Mutations in a minibinder against a halobacterial MoaD family protein

The target is a MoaD family protein from Halobacteria.

Target sequence: MIDVVLYGPVRDTVGEKTLTASGDTVDAVLSELFVEYPELEPALRDGDEFRSEVNVLVNGRKLATLDGIDTVLGDDDTVQVTAAMSGGCR

Starting binder: SLFLYLKLAKEISETKKVVLKKVKDPFVRNMFNPIRFAAMVAAKSGKYVDDLRPMLKMLALNLAPYKDPEIEKKLEELKKKIDEFVKSVESQ

Co-folded model of the target and the binder:
């Protein structure tokens, strides 16, 4: 199981600070969460790309330093999601 | 309170200026924004106050490979200001 920690207004979108998922990549984890929490997808994505204000990290490291959304995850890994404001109306 | 936010916002802005002179990665700018936003809301209501230290830690982790003493000094100063701010907000 992978822990997904939500910061700031992202947390308010789903009402929980920490979620769990069983995917083996960042892409798989986020896809699973978008099914379980449909409101999370428009908060984080605009079409097929993340919104420009959203950061996704693995164990505190930015995805650009890793393999992007294809980054492989193990049970001890944590995904962090930050944004300055909720992904709704701005 | 507004005074608490303005003091921390000044330190965040000064730190951002120092870092952006040396690091042009959009990620850096994108991490300062949620920190400032969380500080603003926390000063008003206490909401998000517990997000400040972890977000600064993530920012610092991603700046560490540059091994820049000026950036490191500014991040330590910001960390101290965030610690003071969190204590002040939590005591209200």
């Amino acid at each position: 199981m992978i822990d997904v920690v939500l910061y700031g207004p992202v947390r308010d979108t789903v009402g929980e600070k920490t979620l769990t998922a069983s995917g083996d990549t960042v892409d798989a984890v986020l896809s699973e969460l978008f099914v379980e929490y449909p409101e999370l997808e428009p908060a984080l994505r605009d079409g097929d790309e993340f919104r420009s204000e959203v950061n996704v990290l693995v164990n505190g490291r930015k995805l650009a330093t890793l393999d992007g959304i294809d980054t492989v995850l193990g049970d001890d890994d944590t995904v962090q999601v930050t944004a300055a404001m909720s992904g709704g109306c701005r | 309170s507004l005074f608490l936010y303005l003091k921390l916002a000044k330190e965040i802005s000064e730190t951002k200026k120092v870092v952006l002179k040396k690091v042009k990665d959009p990620f850096v700018r994108n991490m300062f924004n949620p920190i400032r936003f969380a500080a603003m809301v926390a000063a008003k209501s206490g909401k998000y106050v517990d997000d400040l230290r972890p977000m600064l830690k993530m920012l610092a982790l991603n700046l560490a490979p540059y091994k820049d003493p000026e950036i490191e000094k500014k991040l330590e100063e910001l960390k101290k200001k965030i610690d003071e701010f969190v204590k002040s907000v939590e005591s209200q």

None of these binders has been made or assayed, so all structures and binding effects are predictions.

1. Y48F with M55Q is predicted to diminish binding greatly relative to the starting binder, which serves as the reference. There, binder loop residue Tyr48 lies against target Gly8 and Pro9 and hydrogen-bonds to Asp12, while Met55 in binder helix 3 touches target Tyr7 and Thr82. Phenylalanine lacks the hydroxyl and glutamine makes a packing position polar; either could matter, but the mutant cannot be placed reliably.

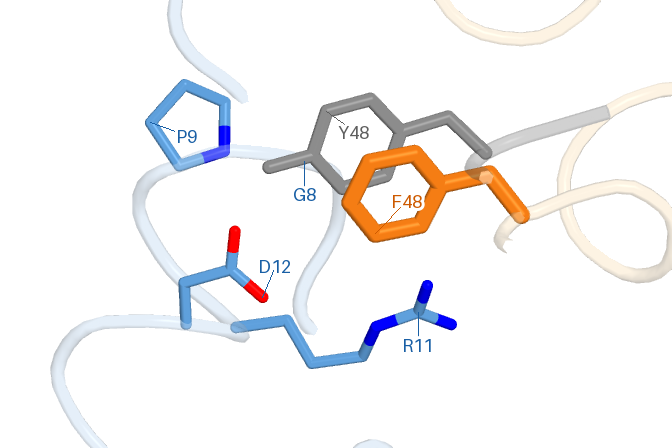
Y48F, with the old side chain gray, the new one orange, and target Gly8, Pro9, Arg11 and Asp12 blue. Each close-up shows one of several predicted models, with close polar atoms joined by dashes; the discussion ignores those that don't recur across predictions.

2. D51Q and M58Q, both in helix 3, bring a large predicted loss. Binder Asp51 rests on target Tyr7, hydrogen-bonds to the Gly8 backbone and forms a salt bridge with Arg11. Binder Met58 fits among target Tyr7, Leu57, Gly60 and Gln80. Glutamine supplies neither the charge nor the hydrophobic surface, which may explain why no dependable complex emerges.

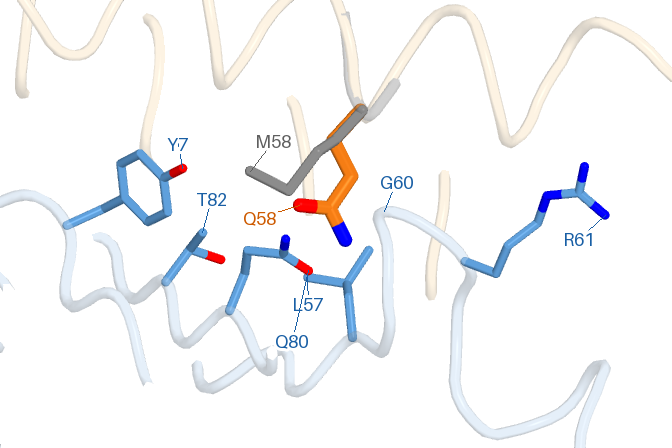
M58Q overlaid on the reference pose, near target Tyr7, Leu57, Gly60 and Gln80.

3. With D51K and L61I, predicted affinity falls sharply. Lysine would put a positive charge beside target Arg11, and isoleucine reshapes a helix 3 side chain that meets target Gly60 and Arg61. Repulsion is a plausible cause, although the mutant's position is uncertain.

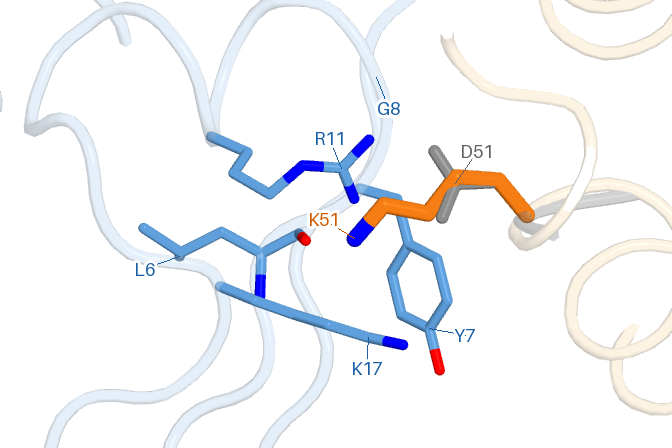
D51K superimposed on the reference pose, beside target Tyr7, Gly8, Arg11 and Lys17.

4. Pairing D25Y with D51Q is predicted to destabilize the complex severely. Binder Asp25, in a loop, pairs with target Lys62, as binder Asp51 does with target Arg11. Neutral replacements can sustain neither salt bridge, and the model finds no convincing arrangement.

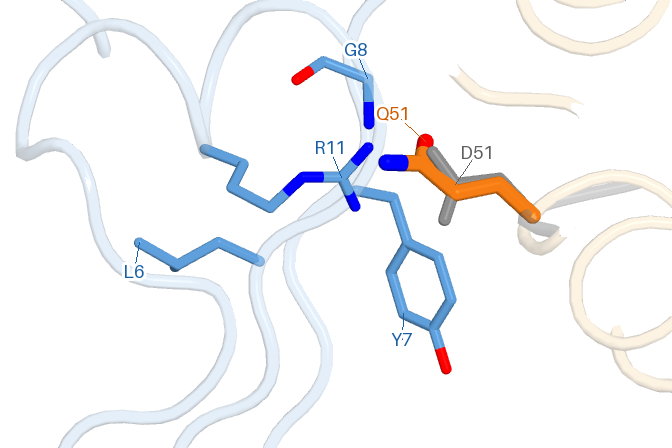
D51Q laid over the reference pose, with target Tyr7, Gly8 and Arg11.

5. N30H plus Y48R makes the modelled interaction much weaker. Asn30, in binder helix 2, hydrogen-bonds to the backbone of target Ser52 and, through its own backbone, to target Asn55. Histidine may fit there poorly, and arginine at binder position 48 may repel target Arg11, but the new contacts are unresolved.

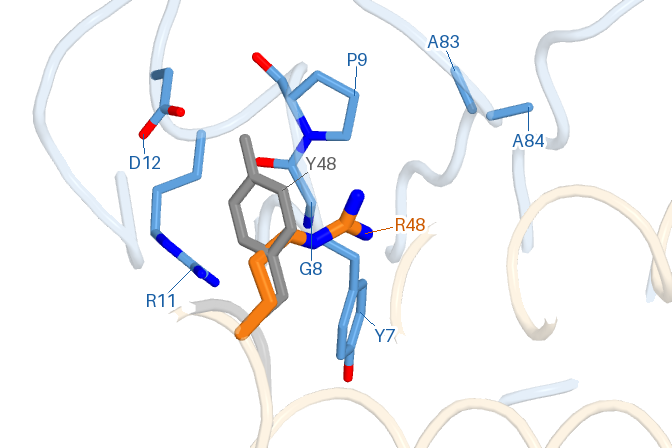
Y48R overlaid on the reference pose, near target Gly8, Pro9, Arg11 and Asp12.

6. Y48S and L61A together give a large predicted loss. Both shorten binder side chains, probably reducing contact with target Gly8 and Pro9 at one site and Gly60 and Arg61 at the other. No trustworthy binding geometry is available to confirm this.

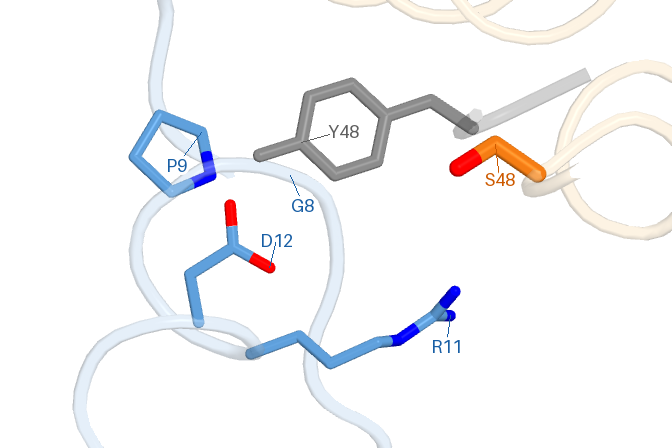
Y48S beside target Gly8, Pro9, Arg11 and Asp12.

7. P34N and F37V, in helix 2, are predicted to boost binding, and this mutant becomes the reference. Binder Pro34 merely leans on target Ala83 and Ala84; asparagine keeps those contacts and adds hydrogen bonds to Thr82 and the Ala84 backbone. Binder Val37 touches target Pro9 and Ala84, as phenylalanine does. Nearby, binder Phe27 gains a backbone hydrogen bond to target Asn55, while binder Met31 loses its contact there. The amide's hydrogen bonds offer a likely explanation, though neither mutation is examined alone.

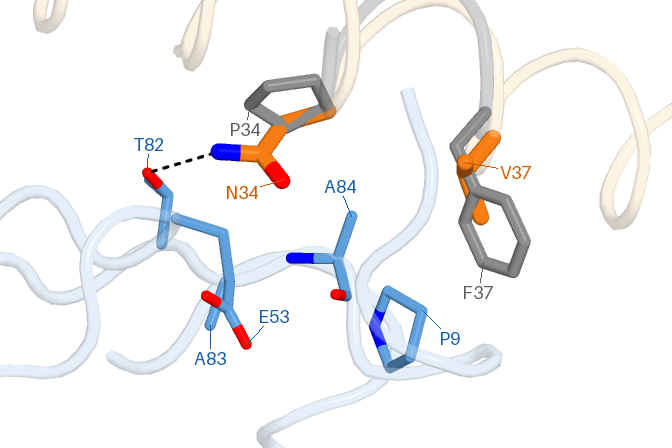
P34N and F37V with target Pro9, Thr82, Ala83 and Ala84.

8. Predicted affinity rises with A9K and K17E, and both are carried into the reference. These positions in binder helix 1 make no lasting contact with the target before or after mutation, so the contacts do not explain the gain.

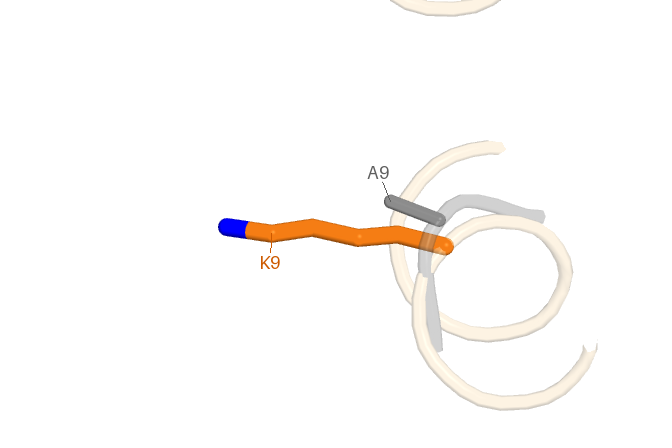
A9K, with no target residue near enough to draw.

9. R53K with K81A leaves predicted binding essentially unchanged, and the reference stands. The positions, in binder helices 3 and 4, do not steadily engage the target in either form, consistent with the neutral result.

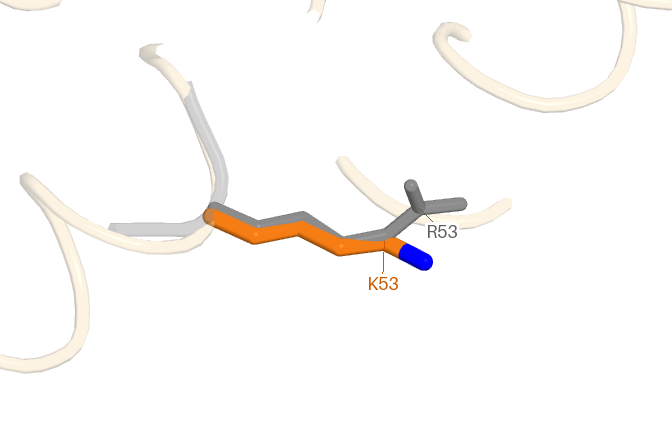
R53K, with no target residue within drawing range.

10. K47Y and D51S are predicted to diminish binding greatly. In the reference, binder loop residue Lys47 pairs with target Asp12, and binder Asp51 now pairs with both Arg11 and Lys17 of the target. Removing both charges forfeits these salt bridges, perhaps explaining why the mutant has no well-defined placement.

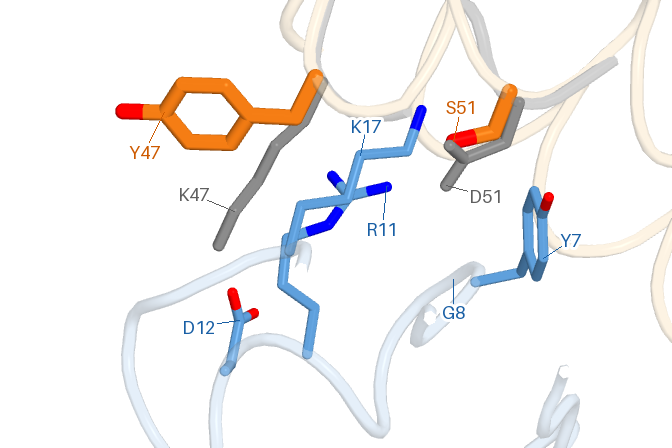
D51S and K47Y superimposed on the reference pose, near target Arg11, Asp12 and Lys17.

11. With Y48F and D51L, the modelled interaction gets far weaker. Phenylalanine cannot hydrogen-bond to target Asp12, and leucine, though similar in shape to aspartate, offers no charge to target Arg11. The mutant's orientation is uncertain, but the result suggests that shape alone does not satisfy this polar patch.

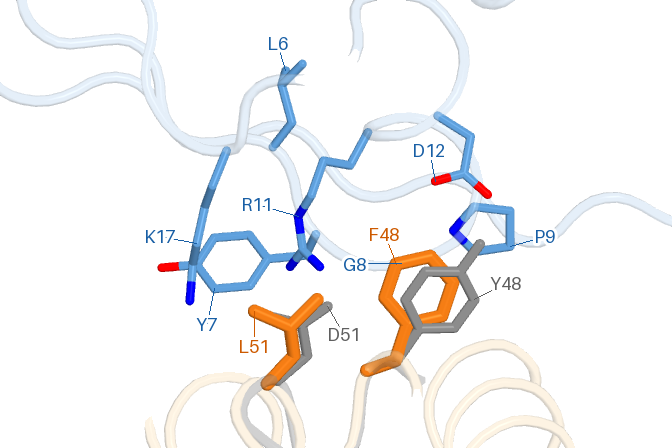
D51L and Y48F laid over the reference pose, with target Tyr7, Gly8, Arg11 and Asp12.

12. N30T plus N62Y is predicted to destabilize the complex severely. Binder Asn30 hydrogen-bonds to target Ser52 and Asn55, and Asn62, in binder helix 3, to the backbone of target Gly60 and Lys62. In the mutant the binder shifts, its Thr30 meeting target Ala84 and its Tyr62 lying against target Leu57 and Lys62. This packing apparently compensates poorly for the lost hydrogen bonds.

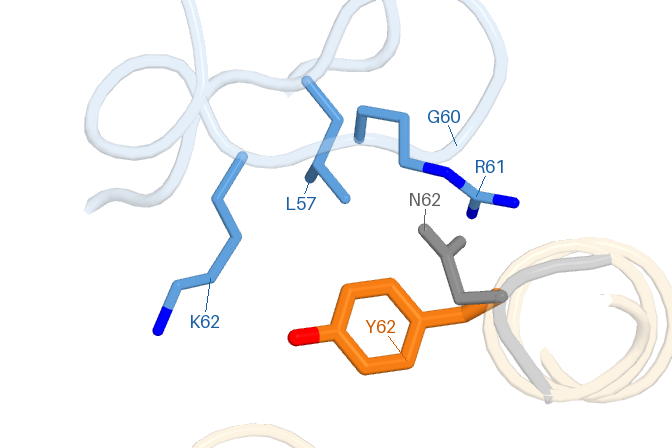
N62Y near target Leu57, Gly60, Arg61 and Lys62, with the reference binder laid onto the new pose.

13. L61H and N62D make predicted affinity fall. Binder His61 only grazes target Gly60 and Arg61, where leucine makes steady contact. Binder Asp62 gains a salt bridge to target Lys62 but loses the backbone hydrogen bonds, probably because a carboxylate lacks the amide's donor group. The new charge pair seems insufficient to offset these losses.

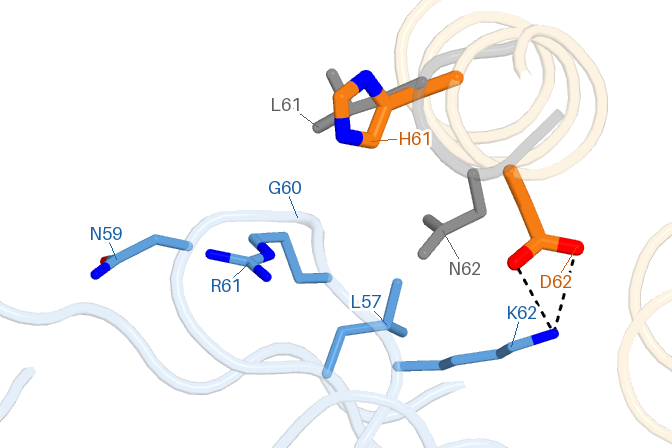
N62D and L61H beside target Gly60, Arg61 and Lys62.

14. N34R with D51I produces a large predicted loss. Binder Asn34 sits against target Thr82 and hydrogen-bonds to the backbone of Ala83 and Ala84, where arginine may be too long. Isoleucine removes the charge facing target Arg11 and Lys17. The complex cannot be modelled with confidence, and either mutation could be responsible.

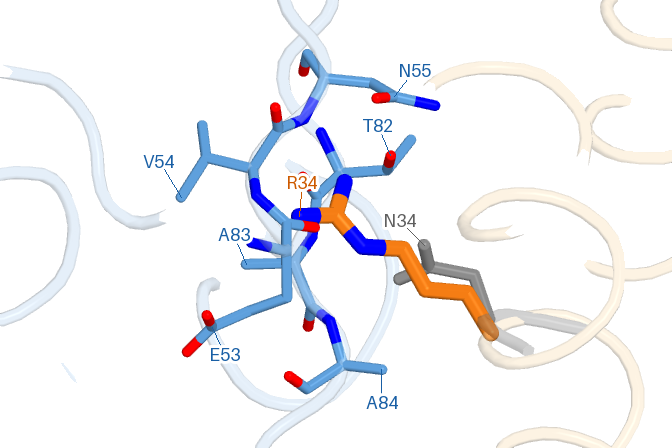
N34R overlaid on the reference pose, near target Asn55, Thr82, Ala83 and Ala84.

15. M40W and N62Y make the modelled interaction much weaker. Met40, in binder helix 2, has no persistent target contact, whereas binder Asn62 bonds to the backbone of target Gly60 and Lys62. Losing that amide would fit mutants 12 and 13, but the binding geometry is unresolved and the bulky tryptophan may contribute.

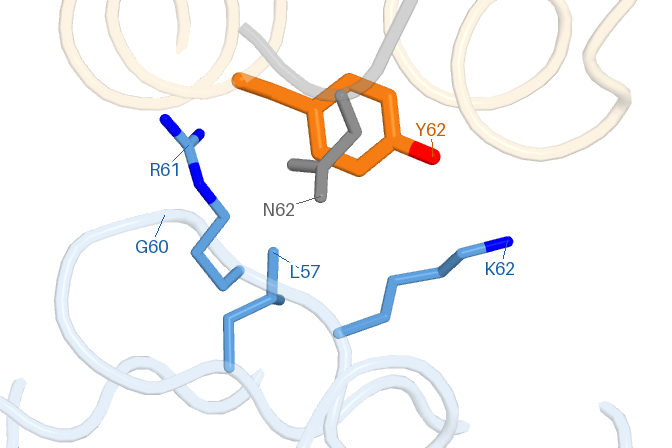
N62Y with target Leu57, Gly60, Arg61 and Lys62.

16. With F27M and N33S in helix 2, predicted affinity falls steeply. Binder Phe27 covers target Asn55, Leu57 and Lys62; methionine keeps the backbone hydrogen bond to Asn55 but loses contact with Leu57. Binder Asn30 and Met31 also lose packing, while position 33 has no steady partner either way. The aromatic ring may brace this region, although its effect is not isolated.

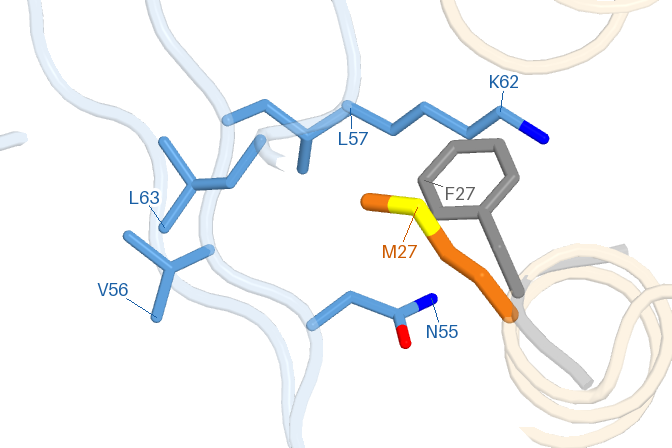
F27M beside target Asn55, Leu57 and Lys62.

17. Y48N and M55L are predicted to stabilize the complex, giving a new reference. Binder Asn48 hydrogen-bonds to target Arg11, replacing tyrosine's contacts with Gly8, Pro9 and Asp12. Binder Leu55 keeps target Tyr7 but loses Thr82, and the salt bridge from binder Lys47 to target Asp12 disappears. Contact with Asp12 thus appears dispensable here, perhaps because the new hydrogen bond compensates while binder position 55 stays hydrophobic.

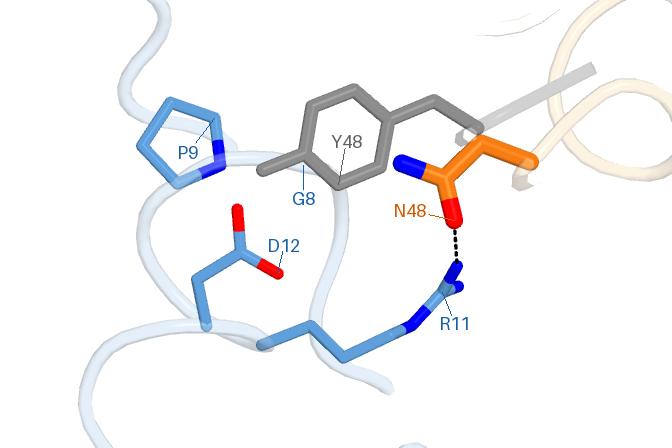
Y48N near target Gly8, Pro9, Arg11 and Asp12.

18. N30M with M31Y is predicted to diminish binding greatly. Binder Asn30 now hydrogen-bonds to target Asn55 and the backbone of Ser52 and Glu53, a network methionine cannot reproduce. Binder Met31 only brushes target Asn55 and Thr82, and tyrosine might crowd them, though no reliable structure shows this.

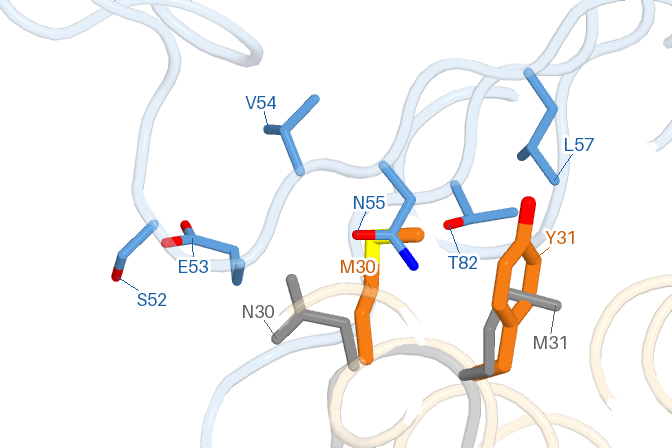
N30M and M31Y superimposed on the reference pose, with target Ser52, Glu53, Asn55 and Thr82.

The best design overall is mutant 17, which carries A9K, K17E, P34N, F37V, Y48N and M55L. Its interface is modelled with confidence, and its predicted gain over the starting binder is large.

Final binder: SLFLYLKLKKEISETKEVVLKKVKDPFVRNMFNNIRVAAMVAAKSGKNVDDLRPLLKMLALNLAPYKDPEIEKKLEELKKKIDEFVKSVESQ

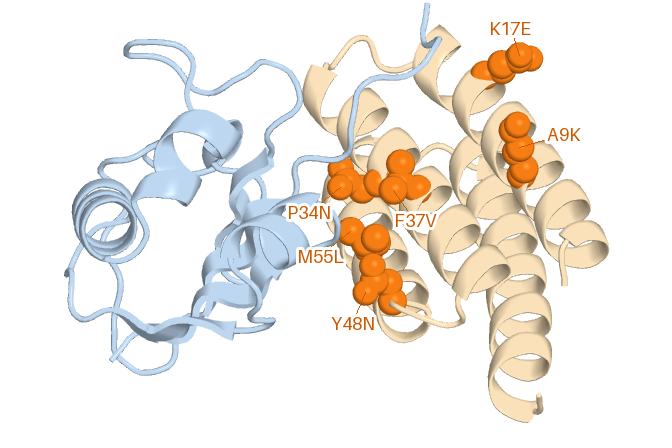
The final complex, with the target pale blue, the binder pale orange and side chains that differ from the start as orange spheres.

The predictions favor compact amides that hydrogen-bond to the target's backbone: binder Asn30 at target Ser52 and Glu53, Asn34 at target Ala83 and Ala84, and Asn62 at target Gly60 and Lys62. They also favor binder Asp51 and Asn48 facing target Arg11, with binder Asp25 retained opposite target Lys62. Hydrophobic side chains complete the interface: binder Phe27 and Met58 at target Leu57, binder Pro54, Leu55 and Met58 around target Tyr7, Val37 at target Ala84, and Leu61 at target Gly60 and Arg61.

They disfavor removing the negative charge at binder position 51, replacing the amides at 30, 34 or 62, giving up the ring at 27, and making 55, 58 or 61 polar. Because every mutation comes with a partner, these preferences for single positions remain inferences.